# Mutating a minibinder against a HesB family protein

The target is a HesB family protein from Clostridiaceae.

Target sequence: METTKKEVLTLSEGAYNEFKSFLASNNVTDSNIRISLAGYACSGPRFGLMVDAPGAEDLVATVNDINFIVEKNLYEEFEGFQILSSEENFGQGMVLRPNKVDDSAGGCSSCSGC

Starting binder: SLRRILLVPVNFKGKKVLFFVPYEDDESEYATAEGAIKVDDEYYDFNFYLKKNKNGKYDVYGVSVERIPQ

The two are predicted to dock like this:
């Protein structure tokens, strides 16, 4: 089945715990968290999170008590997302990144902003 | 240089946005970071102004936002 249980979002137990800790520290009690495109940087697209409700054009990935929401078009472009813990990111804080990256040779080798 | 991430919740246009804000942690008392978000089919660029507190962590003391036309 090519459509079963799309991997909309993956994160380790440590990443989930760290993310929940950030939410608690900021008094975010909402369980519906949308992943959205936040813009583009020299290193590629950037993504952000916001509290939102799922709609008809969204995919939802439930991880324990959190419902991660990703627009279908965004999923099709980036093939899902990862949240890495600070430990998984070599002590440099949590990161949210796409599964698919197209710009292997792109923006910074001789780019005008770097 | 040491790259770090700050999670910054912002109430913007009736939505609670949670920015993952990368910044360079160096000797400076002050730092800046950028974030962006798409809301209602429009892009917004955020600048976060950070100041290191007594515990050595950065706190946000100012935020600016500008709509970026497509």
């Amino acid at each position: 089945m090519e459509t079963t249980k799309k991997e909309v979002l993956t994160l380790s137990e440590g990443a989930y715990n760290e993310f929940k800790s950030f939410l608690a520290s900021n008094n975010v009690t909402d369980s519906n968290i949308r992943i959205s495109l936040a813009g583009y940087a020299c290193s590629g697209p950037r993504f952000g999170l916001m509290v939102d409700a799922p709609g008809a054009e969204d995919l939802v990935a439930t991880v324990n008590d959190i419902n991660f929401i990703v627009e279908k078009n965004l999923y099709e472009e980036f093939e899902g997302f990862q949240i890495l813990s600070s430990e998984e990111n070599f002590g440099q804080g949590m990161v949210l990144r796409p599964n698919k990256v197209d710009d292997s040779a792109g923006g910074c080798s001789s780019c005008s902003g770097c | 240089s040491l790259r770090r991430i700050l999670l910054v919740p912002v109430n913007f246009k009736g939505k609670k946005v949670l920015f993952f804000v990368p910044y360079e942690d160096d000797e400076s008392e002050y730092a800046t970071a950028e974030g962006a978000i798409k809301v209602d089919d429009e892009y917004y660029d955020f600048n976060f102004y950070l100041k290191k507190n007594k515990n050595g962590k950065y706190d946000v003391y100012g935020v600016s936002v500008e709509r970026i036309p497509q």

All structures and binding effects here are model predictions, and experiments might show something different.

## The binder's first strands

The first mutant is L7I/K16E/E34A, and its predicted binding shows a large loss relative to the reference, the best design so far, which here is the starting binder. In the reference, L7 rests against target F22, K16 forms a salt bridge with target D30, and E34 shares a backbone-mediated hydrogen bond with target R46. The mutant cannot be placed reliably on the target. A glutamate facing D30 could turn attraction into repulsion, though the other mutations may share the blame.

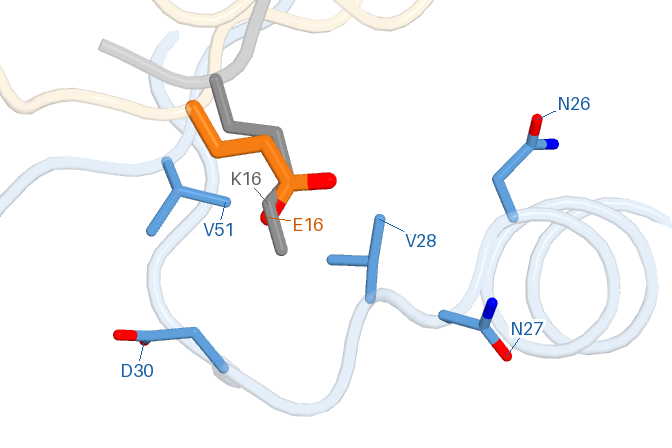
K16E near target N26, N27, V28, D30 and V51, with the old side chain gray, the new one orange and target residues blue. These views use one predicted model apiece and draw its polar contacts as dashes; the text counts only contacts that most of the models share.

The K15L/F20I/I37E mutant is predicted to lose much of its affinity. On binder strand 2, K15 pairs with target D52, while F20 lies against target F19, L49 and L96. I37, on strand 3, only grazes the target. No dependable complex emerges, but losing both a charge pair and an aromatic ring in a hydrophobic patch is a plausible cause.

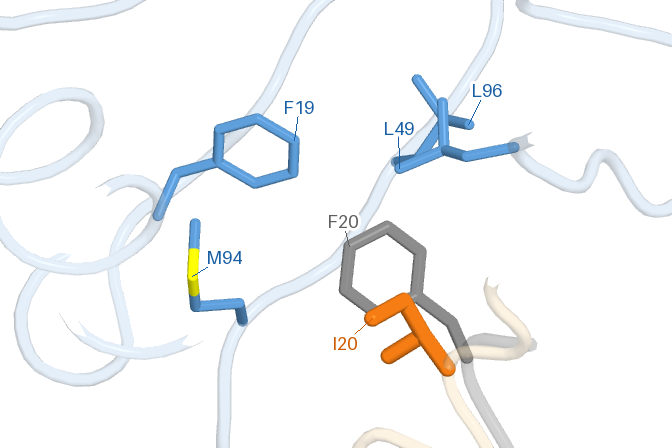
F20I, laid onto the earlier design's pose, with target F19, L49, M94 and L96.

The affinity of R4S/L18T/F20I probably sinks below the reference. R4 only brushes target Q92, but L18 meets target L49 through both packing and a backbone hydrogen bond. The mutant's placement is uncertain. Threonine and isoleucine are both β-branched and smaller than the residues they replace, so they may leave the surface around target L49 poorly covered.

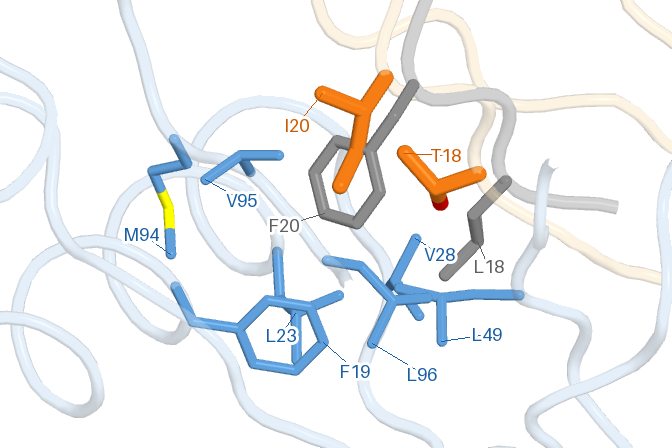
F20I and L18T, laid onto the earlier design's pose, near target F19, L23, V28, L49, M94, V95 and L96.

Against the reference, R3H/V17M likely loses on binding. R3 lightly touches target Q92, and V17 skims target L49 and M50. Such faint contacts do not explain the loss, and the mutant gives no trustworthy complex to inspect.

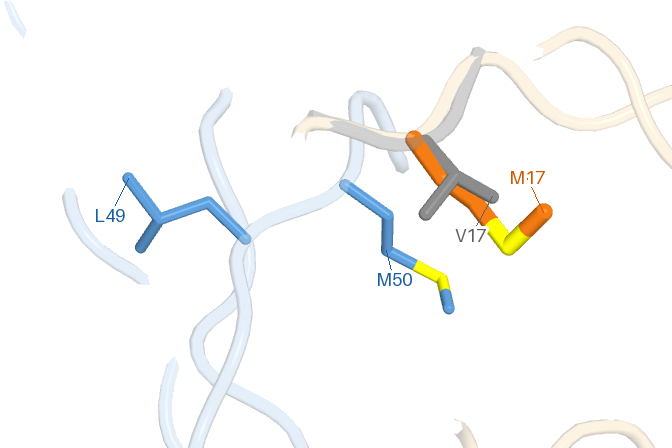
V17M beside target L49 and M50.

For K38L, the predicted call is no real difference. The strand 3 lysine just reaches target L37 and M50, whereas leucine settles against L37. Elsewhere, binder I5 and L7 gain contacts with the target helix, while K16 loses target V28 and F20 loses target L96. These changes may cancel, and the mutation is not kept.

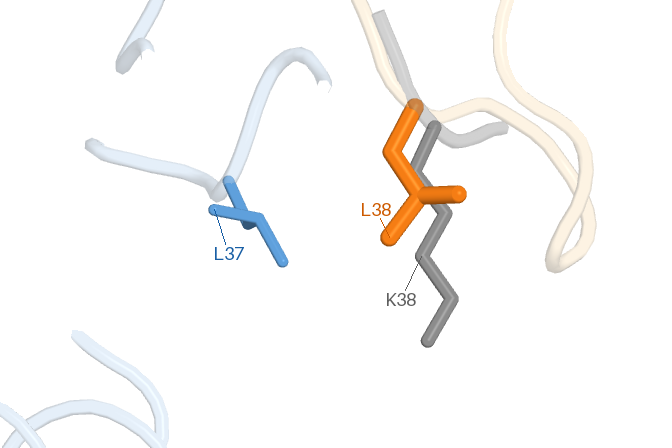
K38L beside target L37.

Modelled binding of L7Q/K15N/Y43V shows a large loss relative to the reference. Glutamine puts a polar group where leucine met target F22, and asparagine cannot keep the salt bridge to target D52. Y43, on strand 4, has only glancing contact with target L37 and G39. With no reliable bound structure, the first two mutations are only suspects.

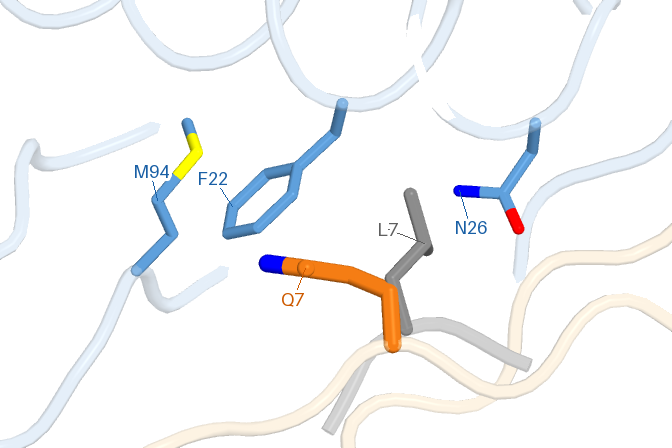
L7Q, laid onto the earlier design's pose, with target F22, N26 and M94.

## The hydrophobic patch and its rim

The I5T/F20W mutant is predicted to gain affinity. Tryptophan keeps the contacts with target F19, L49 and L96, extends to I83, M94 and V95, and hydrogen-bonds to the M94 backbone. T5, like the isoleucine before it, sits loosely by the target's Q92–M94 loop. Binder L7 and L18 also gain hydrophobic contacts, although K16 loses target V28. Fuller coverage of the patch may help, but neither mutation is tested alone. Both are carried forward in the new reference.

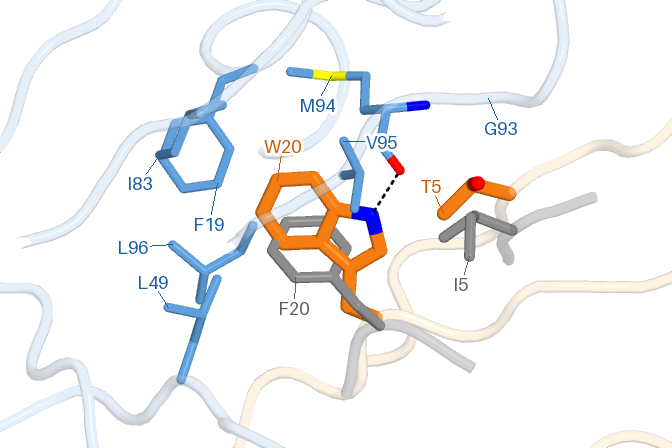
F20W and I5T with target F19, L49, I83, G93, M94, V95 and L96.

The affinity of K16G/A36P probably falls far below the reference. K16 supplies the salt bridge to target D30 and pairs its backbone with target V51, while A36 lies against target A38. The mutant has no well-defined bound position. Glycine removes the charge and loosens the backbone, and proline lacks the amide hydrogen used in strand pairing, so either could disrupt the binder's sheet.

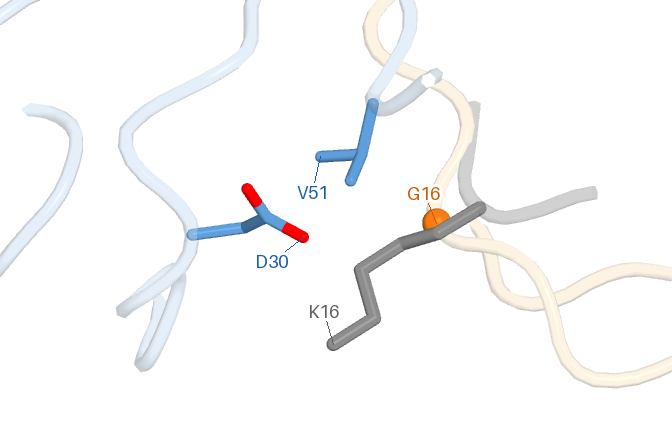
K16G near target D30 and V51.

R3K/P9L/K15R likely ties with the reference on binding. L9 keeps proline's contact with target N26 and adds V28. R15 forms a salt bridge with target D52, which K15 does not make in this reference, and binder R4 and T5 gain hydrogen bonds to the target loop. However, K3 has a looser hold on target Q92 than R3 had, and binder L7 and L18 give up some hydrophobic contacts. The trade appears even, and the reference stays.

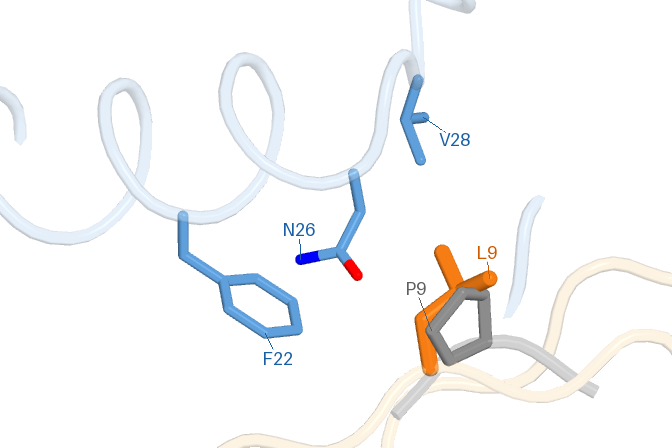
P9L with target F22, N26 and V28.

For L18M, the predicted call is worse. Methionine preserves the backbone hydrogen bond to target L49 and the packing with I33 and L49, but exchanges V28 for L23. Binder V17 gains a contact, while L7, I37 and Y43 each lose some packing. This single mutation suggests that hydrophobicity is not enough here: leucine's compact, branched shape may fit better than a flexible chain.

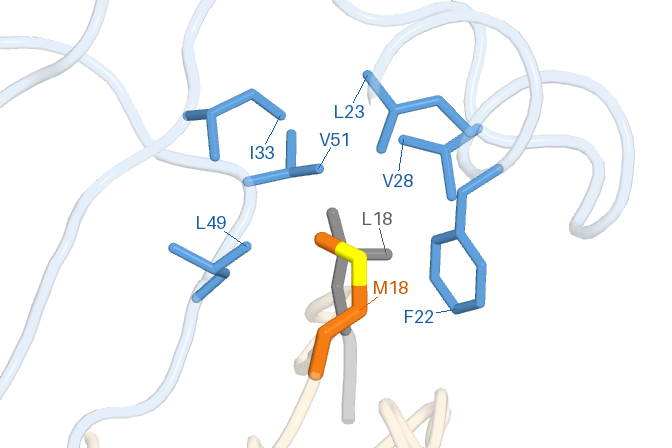
L18M among target F22, L23, V28, I33, L49 and V51.

For P9L/K15R/W20F, predicted binding shows a large gain over the reference. L9 now lies against target F22 as well as N26, while R15 only brushes M50 and D52. Phenylalanine gives up the hydrogen bond to target M94 but reaches all the residues tryptophan touched. Binder L2 and R4 engage target Q92, and R4 hydrogen-bonds to the G91 backbone, although L7 and L18 shed some contacts.

The earlier tie also contained P9L/K15R, so the difference lies in restoring F20, keeping R3, or both. Tryptophan is evidently not needed to cover the patch. This mutant becomes the reference, and differs from the start by I5T/P9L/K15R.

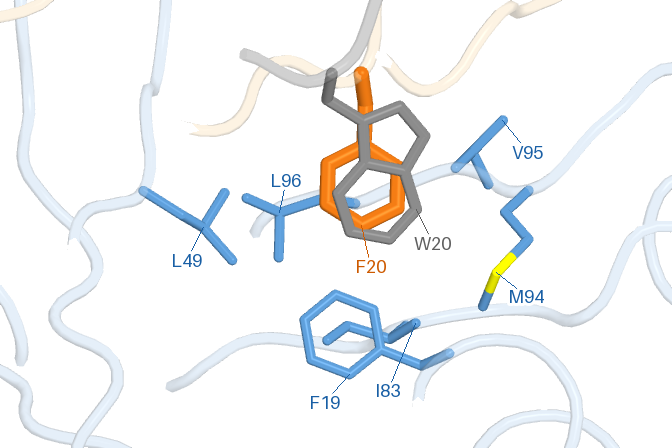
W20F with target F19, L49, I83, M94, V95 and L96.

## The target loop and the outer strands

The R4T/T5E/K38W mutant is predicted to lose a great deal of affinity. T4 still touches target Q92 but lacks the hydrogen bond to G91. E5 keeps its backbone pairing with Q92 and gains a salt bridge to target R46 and contact with V95, at the cost of packing with G93 and M94. W38 makes only slight contact, as lysine did. Binder F20 loses target F19, and A36 and I37 also lose packing. The new salt bridge may be too little to offset a disturbed fit.

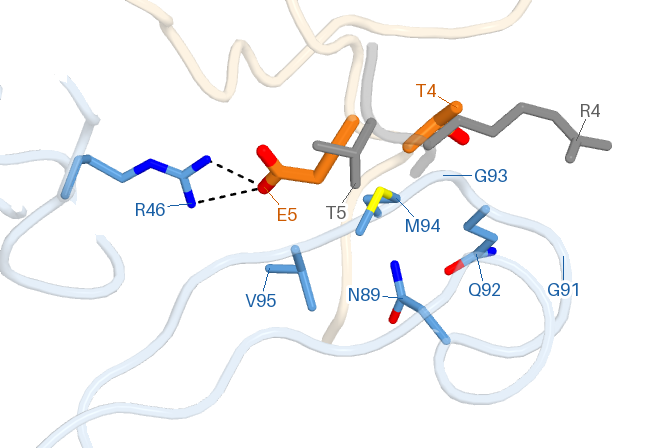
T5E and R4T with target R46, N89, G91, Q92, G93, M94 and V95.

The affinity of R3F/L7F/I37L probably drops far below the reference. F3 is as marginal at target Q92 as arginine was, and F7 meets the same target residues as leucine, F19 and F22. Binder L37 loses isoleucine's contact with target G48. Despite some gains elsewhere, binder L9 loses target F22, L18 loses F19 and K16 loses V28. The bulkier ring at position 7 may displace its neighbours from the helix, but its effect is not isolated.

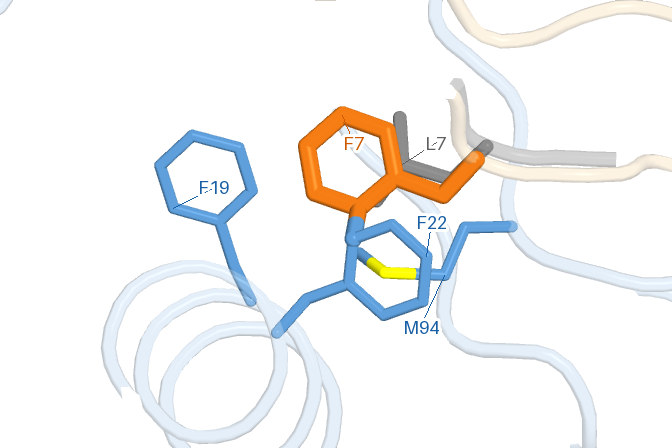
L7F with target F19, F22 and M94.

Against the reference, S64D likely ties on binding. Neither serine nor aspartate at this strand 5 position makes lasting contact with the target, which fits the neutral result. The reference keeps serine.

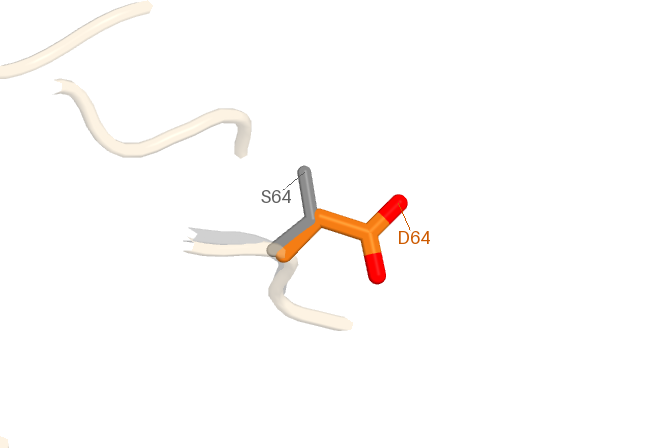
S64D, with no target residue close enough to be drawn.

For R15H/Y43S, the predicted call is worse. Histidine is shorter than arginine and usually uncharged, and it no longer reaches target D52. S43 replaces tyrosine's packing against target A38 with a hydrogen bond to that residue's backbone. Binder I37 gains target L49, but A36 loses target A38 and L7 loses F19. Either the lost charge or the lost ring could be responsible.

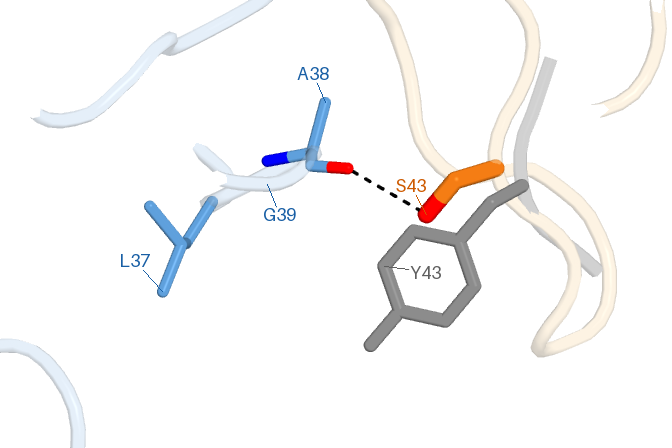
Y43S near target L37, A38 and G39.

Modelled binding of I37S shows parity with the reference. Serine loses the contact with target G48 and just grazes A38. Binder T5 and L7 gain contacts with target M94, and R15 with M50, while L7 loses F19. Position 37 thus seems not to need a large hydrophobic side chain, which also points away from I37L as the main problem in R3F/L7F/I37L. I37 stays.

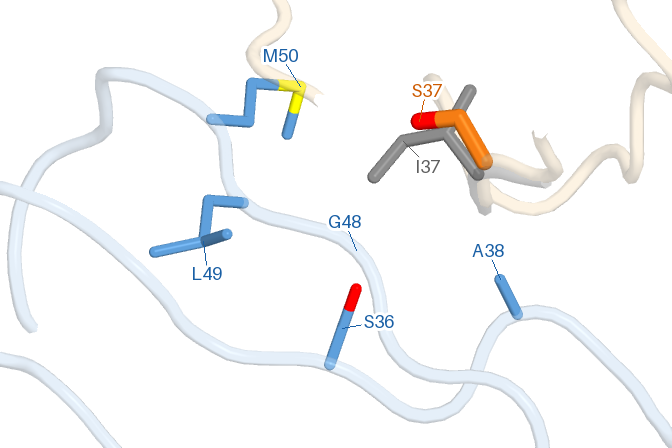
I37S with target S36, A38, G48, L49 and M50.

The P22E mutant is predicted to gain affinity. Neither proline nor glutamate at this strand 2 position holds a contact with the target. The change appears at binder T5, which gives up packing with target M94 and gains hydrogen bonds to the backbone of Q92, G93 and M94. Removing proline may let the binder's strands settle better against this loop, though that is an inference. P22E is kept.

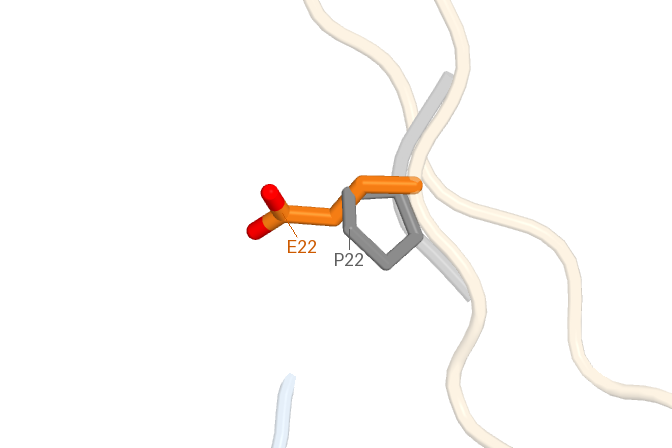
P22E, with no target residue near enough to be drawn.

## The whole interface

The best design carries I5T/P9L/K15R/P22E. It has a confidently modelled interface and is predicted to bind far better than the start.

Final binder: SLRRTLLVLVNFKGRKVLFFVEYEDDESEYATAEGAIKVDDEYYDFNFYLKKNKNGKYDVYGVSVERIPQ

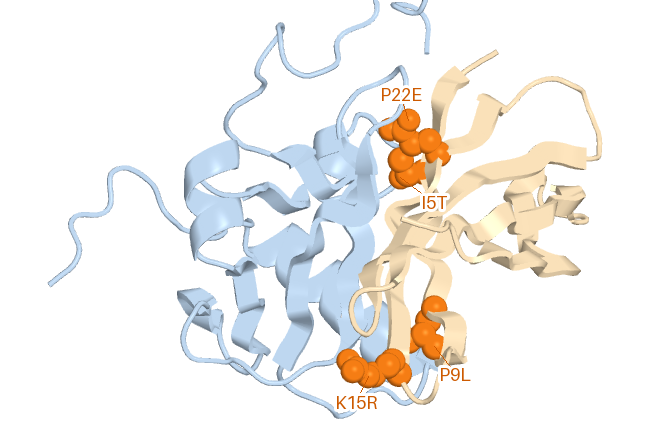
The final complex, with the target pale blue, the binder pale orange and side chains that differ from the start as orange spheres.

The predictions favor a hydrophobic centre on binder strand 2. F20 covers target F19, L49, I83 and M94–L96, and L18 lies against F19, F22 and L49. Position 20 suits an aromatic ring, with phenylalanine sufficient, and position 18 prefers leucine to methionine. Leucines at 7 and 9 cover the target helix from F19 to N26.

Around this centre, the models favor matched polar groups. Binder K16 and L18 pair their backbones with target V51 and L49, while R4 and the small, polar T5 hydrogen-bond to the G91–M94 loop. Positive R15 and K16 meet target D52 and D30, and negative E34 and D45 meet target R46. Binder A36 and Y43 rest against target A38, and glutamate is preferred to proline at position 22 even without direct contact.

The predictions argue against removing the positive charges at 15 and 16, shrinking the side chain at 20, replacing L7, or putting glycine at 16 and proline at 36, although each warning rests on combined mutations. I37S, K38L and S64D are tolerated but bring no predicted benefit.